# A nanobody against a DUF1573 domain-containing protein

The starting design was a 112-residue nanobody (VHH), set against a DUF1573 domain-containing protein from an uncultured Alistipes species.

Target sequence, possibly a single domain of the protein: MRRRGPLAICCAALLFAGSCGRQQTAVPEQPVAVRTVTVTDSLLLRGGSDTIRLGRLHEGERARVGLQLRNGTDRPMVMLQHELTCGCIALEYDRRPVKPSEALSMQIDFDTRGLYGWQLKLFRLLPAGAREPLRIYVEAEVE

Starting nanobody: EVQLVESGGGLVQAGGSLRLSCVASGINFEDSLMAWYRQPPGNERDWVATIFRKQTDYADSVKGRFTVSRDNAKNTLYLQMNSLEPEDTATYYCWDLFRYIWGQGTLVTVSS

Here is the predicted structure of the unmutated complex.
């Protein structure tokens, strides 16, 4: 009698109390940090990579992130072209020549519609005079 | 060796038009990254427009008024300047941005 009471089934209510009593702030993360990459002669010759981590996103969100490409050369820097590998990424920038020590501002839009789980999206940038592209990865966990 | 020679500058009244030319020699002009820059009196050179193959870009101050173009058969870069304002007064330079060379410039004066 003592081992099988309705109180053993009320231990399942502890599962309710545990779940109900635990407060977690589930806030969508929207990293707003501006990422800076310095373009040097070595990077133009050998290429490089960088990863922009957006954290957790909800499916259907559009994340917007700034990328600053600082001109670490002694010449004007011009972004000739880019290559996207996913329709989920859009880039905005102009081809205004950038003076030494100044930066090209680029806006990256990541559209999470139809995406779930861990995401790593690549795009490539080709500044004038580059022998190898700069590879940019956009990372997020989409739920 | 590469040489760039600008021409077509002059005095024009506000609202008027000019067409600048830049003749390039000693390069494969088709694949050059070409630009127009201008230097107003007492100021630094400032970017005006860039052309690479079919892609063109403009400074905000000249968008809709200026058009950059090229004639690859003549190795000539053009800048069509319409609706000129006194603030467009400057020496205009063409640049080869791959080779980092520029011409001697051509003066444009816009009177009010």
């Amino acid at each position: 009698m003592r081992r099988r009471g309705p109180l053993a089934i009320c231990c399942a209510a502890l599962l309710f109390a545990g779940s109900c009593g635990r407060q977690q702030t589930a806030v969508p993360e929207q990293p707003v940090a501006v990422r800076t990459v310095t373009v040097t002669d070595s990077l133009l010759l050998r290429g490089g990579s960088d990863t922009i981590r957006l954290g957790r996103l909800h499916e259907g969100e559009r994340a917007r992130v700034g990328l600053q490409l600082r001109n670490g050369t002694d010449r004007p820097m011009v972004m000739l072209q880019h290559e996207l590998t996913c329709g989920c990424i859009a880039l905005e920038y102009d081809r205004r020549p950038v003076k030494p020590s100044e930066a090209l501002s680029m806006q990256i839009d990541f559209d999470t519609r139809g995406l779930y789980g861990w995401q790593l999206k690549l795009f490539r940038l080709l500044p004038a005079g580059a022998r190898e592209p700069l590879r940019i990865y956009v990372e997020a966990e989409v739920e | 060796e590469v040489q760039l020679v600008e021409s077509g500058g002059g005095l024009v009244q506000a609202g008027g038009s000019l067409r600048l030319s830049c003749v390039a020699s000693g390069i494969n002009f088709e694949d050059s990254l070409m630009a127009w820059y201008r230097q107003p009196p007492g100021n630094e050179r400032d970017w005006v427009a860039t052309i690479f193959r079919k892609q063109t870009d403009y400074a905000d101050s000249v968008k809709g008024r200026f058009t950059v173009s090229r004639d690859n058969a003549k190795n000539t870069l053009y800048l069509q300047m319409n609706s000129l304002e006194p603030e467009d007064t400057a020496t205009y330079y063409c640049w080869d941005l791959f080779r980092y060379i520029w011409g001697q410039g051509t003066l444009v004066t816009v009177s009010s």

Numbering runs sequentially along each chain and follows no antibody scheme. All structures and binding outcomes here were computed, and none was measured.

The nanobody sat mostly on target loops. Its L33 (CDR1), F52 (CDR2) and F98 (CDR3) gathered around the target's strand residue L80, with L33 also reaching V78 and F98 reaching A128. In CDR3, W95, L97 and Y100 covered target P76, and Y100 also touched R75 and hydrogen-bonded to the P76 backbone. Framework W47 lay against target R96 and P97, while the binder's D57 and E44 formed salt bridges with target R95 and K99, respectively.

Each step was compared with the parent, meaning the best design up to that point.

## Q55N

The model returned greatly impaired binding for Q55N. In CDR2, Q55 had only grazed target L80 and R95, yet the shorter asparagine left the binder without a reliable placement. Such slight contact did not explain so large a loss, and the swap was dropped.

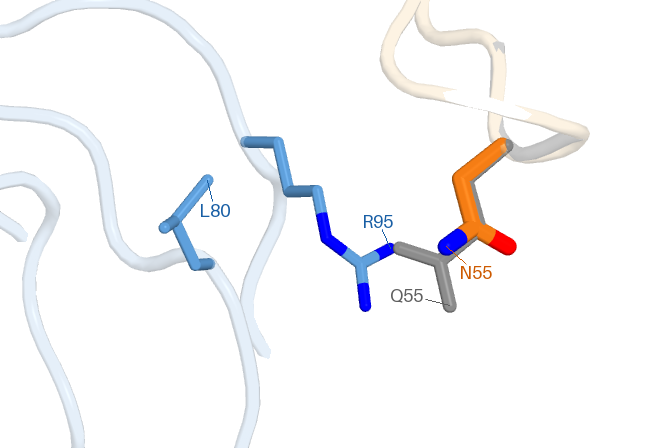
Q55N on the parent's pose near target L80 and R95, with the old side chain gray, the new one orange and target residues blue. In every panel, a dashed line is a polar contact in that particular model; the description keeps to bonds found in a majority of the models.

## L33Y

With L33Y, the binder's predicted hold loosened. Leucine had nestled against target V78 and L80, whereas the tyrosine variant could not be placed with confidence. The ring may have been too bulky for that hydrophobic spot, and L33 stayed.

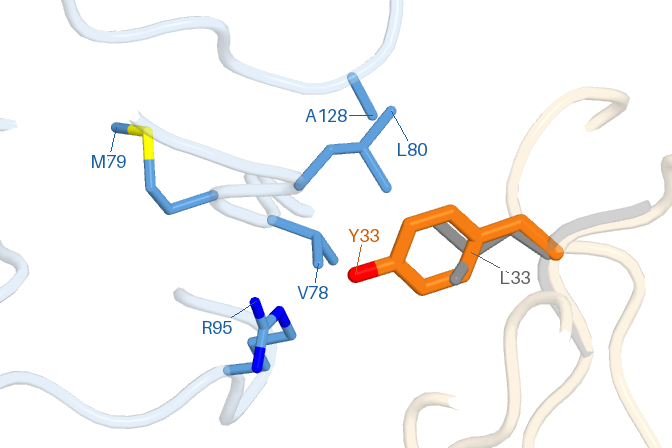
L33Y on the parent's pose, with target V78, M79, L80, R95 and A128.

## L33R

L33R hurt predicted binding badly and was also dropped. No dependable pose emerged. Arginine would have brought a long, charged side chain to the nonpolar target V78 and L80, probably a poor substitute for leucine.

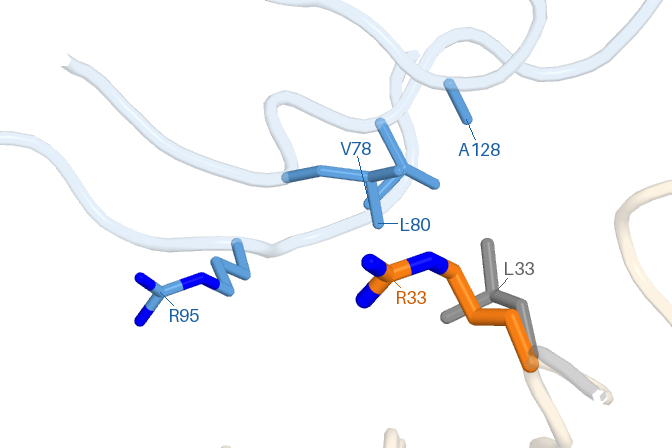
L33R on the parent's pose, with target V78, L80, R95 and A128.

## Y58L

Y58L gave a gain in predicted affinity and became the parent. In CDR2, Y58 had made no consistent target contact, but the backbone of L58 hydrogen-bonded to target R95. The binder shifted, bringing L33 to target A128, W47 to R95 and framework D46 into a salt bridge with R96. It gave up the bridge from E44 to target K99 and the contact of F98 with A128. Since the new bond used the backbone, the benefit probably came from reseating the binder.

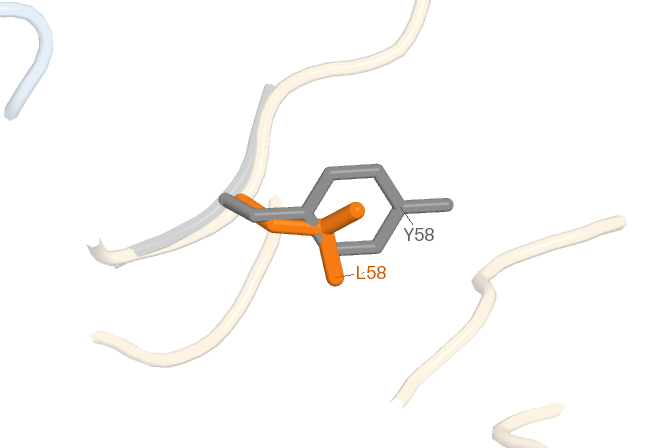
Y58L with the old binder laid onto the new pose and no target residue near enough to draw.

## D57Y

D57Y was predicted to be roughly affinity-neutral. The CDR2 aspartate had formed a salt bridge with target R95. Tyrosine instead lay against that arginine and hydrogen-bonded to it and to the target's L80 backbone. F98 regained target A128, while T50 lost V78 and F52 lost A128 and G129. These trades apparently balanced, and the parent was kept.

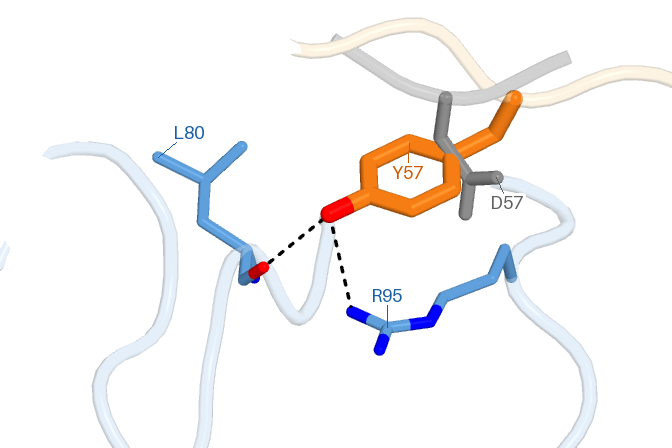
D57Y with target L80 and R95.

## Y100F

With Y100F, predicted binding came out far weaker than the parent's. In this parent, the binder's Y100 rested on target P76 and P100. Removing only its hydroxyl left no trustworthy pose, although the tyrosine showed no hydrogen bond to the target here. The contacts did not account for the result, and Y100 stayed.

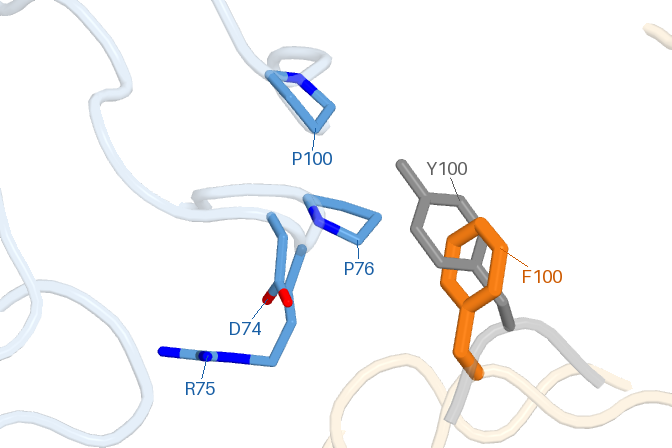
Y100F with target D74, R75, P76 and P100.

## Q55I + F98W

For Q55I + F98W, the model returned greatly improved binding, and both swaps were carried forward. Q55 had touched and hydrogen-bonded to target Q81, whereas isoleucine packed against both L80 and Q81. In CDR3, F98 had leaned on target R75. Tryptophan kept that contact, reached A128 and hydrogen-bonded to the P76 backbone.

The pose moved, with Y100 gaining a hydrogen bond to the target's D74 backbone and D46 losing its bridge to R96. Isoleucine plausibly suited the nonpolar L80, and tryptophan offered a broader ring with an NH donor that phenylalanine lacks. Neither swap was tried alone, so the credit could not be divided.

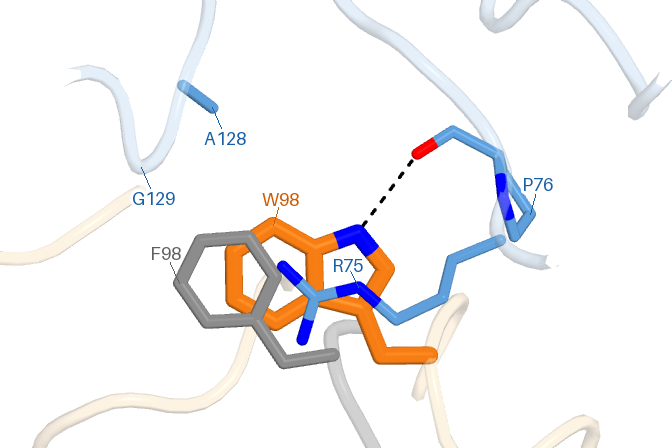
F98W with target R75, P76, A128 and G129.

## L97V

With L97V, the predicted hold was about unchanged. Valine touched target P76 and P97, as the CDR3 leucine had. The binder shifted so that W95 met target P97 and W98 packed against P76, while W47 left P97, T50 left V78 and Y100 lost its bond to D74. A smaller aliphatic side chain seemed tolerable, but the parent remained.

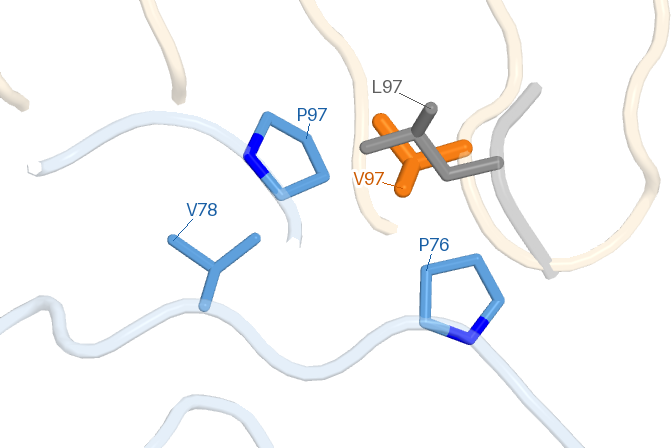
L97V with target P76, V78 and P97.

## L97F

L97F hurt predicted binding severely and was discarded. Where leucine had fitted against target P76 and P97, phenylalanine yielded no convincing complex. Together with the valine result, this suggested that the space by these prolines was too tight for an aromatic ring.

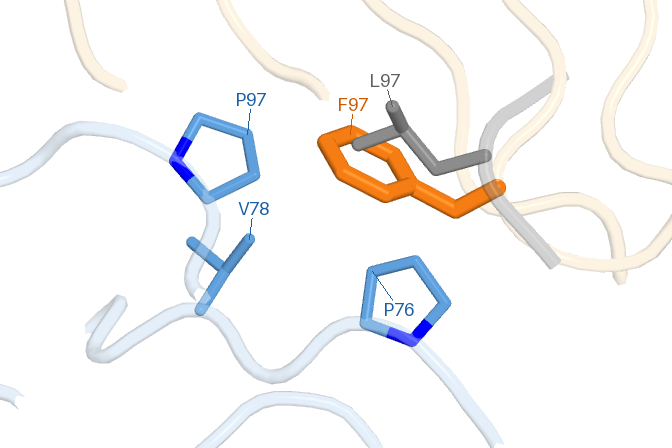
L97F on the parent's pose, with target P76, V78 and P97.

## Y100H

Y100H brought a loss in predicted affinity. Histidine kept tyrosine's contact with target P76 but lacked its hydrogen bond to the D74 backbone, and the pose shifted. The contacts alone could not establish which change mattered. The parent kept Y100.

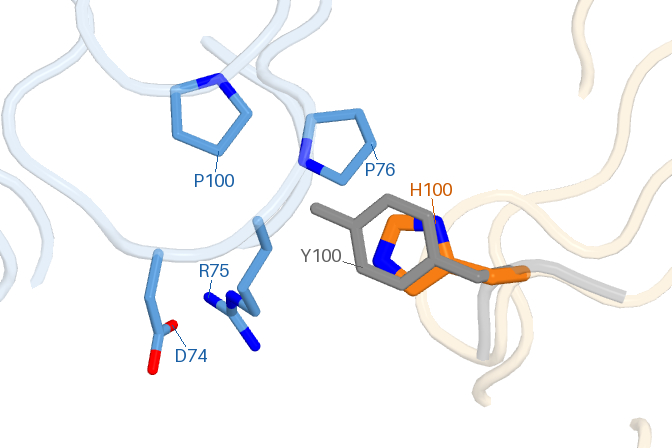
Y100H with target D74, R75, P76 and P100.

## L33S

L33S was predicted to be strongly affinity-reducing and was dropped. Leucine now bridged target V78 and A128, and with the small, polar serine the binder found no secure placement. Aromatic, charged and small replacements had all fared worse, suggesting that this patch needed a medium-sized hydrophobic side chain.

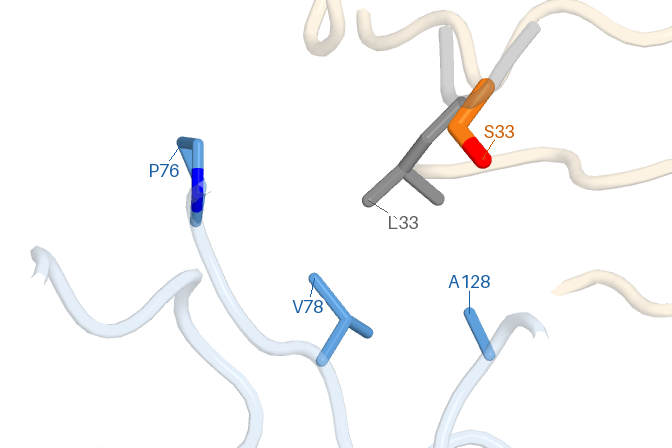
L33S on the parent's pose, with target P76, V78 and A128.

## F52Y

With F52Y, predicted binding came out about equal to the parent's. Both rings at this CDR2 position lay against target L80, A128 and G129. The added hydroxyl found no hydrogen-bond partner on the target, and F52 was retained.

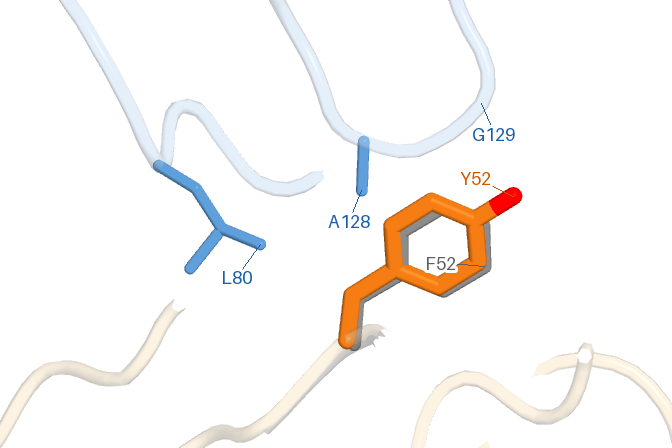
F52Y with target L80, A128 and G129.

## D57L

The model returned improved binding for D57L, which became the parent. Leucine gave up aspartate's salt bridge with target R95 but still lay along that residue and also reached L80. As the pose shifted, D46 recovered its bridge to target R96 and Y100 met R75. F52 lost target A128 and G129, and L58 lost its backbone bond to R95.

Arginine's stem offers nonpolar surface, so leucine may have joined it to the hydrophobic patch at L80. Given that tyrosine had also been tolerated, a negative charge seemed unnecessary here.

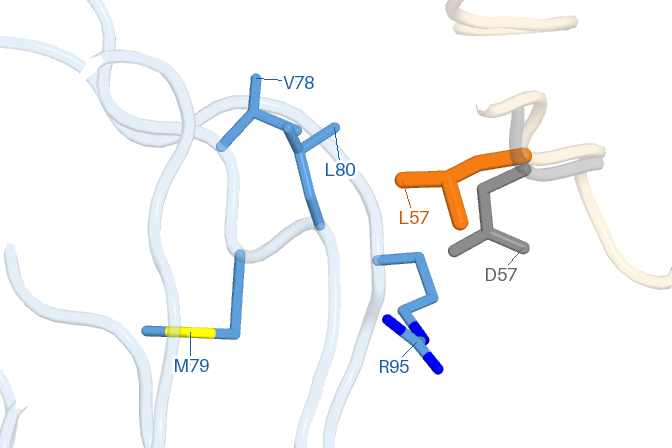
D57L with target V78, M79, L80 and R95.

## F52Y with L57 in place

With F52Y on the new parent, the predicted hold was again essentially unchanged. Phenylalanine now touched only target L80, and tyrosine added A128. The extra reach brought no clear benefit, so F52 stayed.

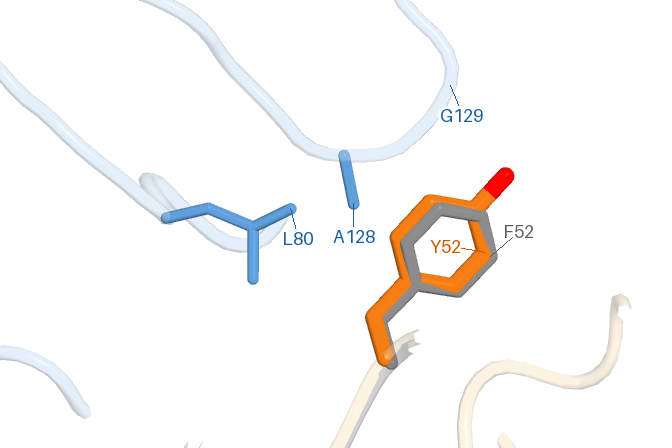
F52Y with target L80, A128 and G129.

## K54E

K54E made no real difference to predicted binding and was not kept. Neither lysine nor glutamate at this CDR2 position engaged the target consistently, which probably explained why reversing the charge mattered so little.

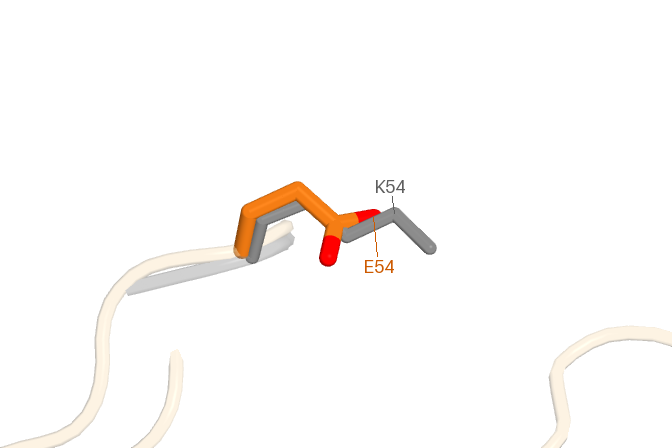
K54E with no target residue near enough to draw.

## Y100G

Y100G gave near parity in predicted affinity, and the parent stood. Glycine surrendered tyrosine's packing against target R75 and P76 and its bond to the D74 backbone. W98 also lost its bond to target P76, while W95 came into contact with that proline and may have compensated. Tyrosine was therefore dispensable in this parent. The losses with phenylalanine and histidine arose in earlier parents and could not simply be blamed on a missing hydroxyl.

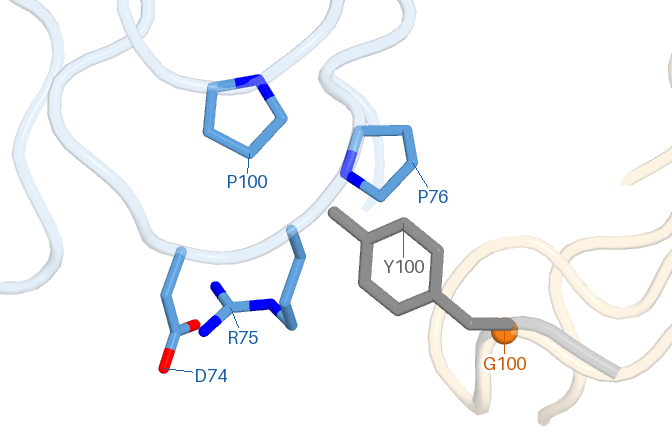
Y100G with target D74, R75, P76 and P100.

## The final design

The best design carried Q55I + D57L + Y58L + F98W. It was predicted to bind far better than the start, with a confidently modelled interface.

Final nanobody: EVQLVESGGGLVQAGGSLRLSCVASGINFEDSLMAWYRQPPGNERDWVATIFRKITLLADSVKGRFTVSRDNAKNTLYLQMNSLEPEDTATYYCWDLWRYIWGQGTLVTVSS

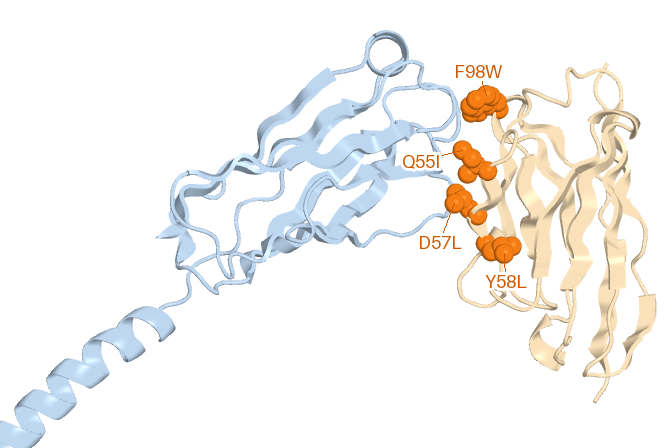
The final complex, with the target pale blue, the binder pale orange and side chains that differ from the start as orange spheres.

## What this target wants

The predictions favored hydrophobic cover over target V78, L80 and A128, supplied by leucine at binder position 33, phenylalanine or tyrosine at 52, and leucine at 57, with T50 also touching V78. They favored I55 beside target L80 and Q81 together with W98, which spanned R75, A128 and G129 and bonded to the P76 backbone. Target P76 and P97 suited leucine or valine at 97.

Along target R95 to P97, the preferred design used W47 for packing and D46 for a salt bridge to R96, neither of which was varied. Leucine at 58 was favored despite making no final contact, while 54 tolerated either charge.

The models disfavored tyrosine, arginine or serine at 33, asparagine at 55, phenylalanine at 97, and phenylalanine or histidine at 100, where tyrosine remained and glycine was tolerated.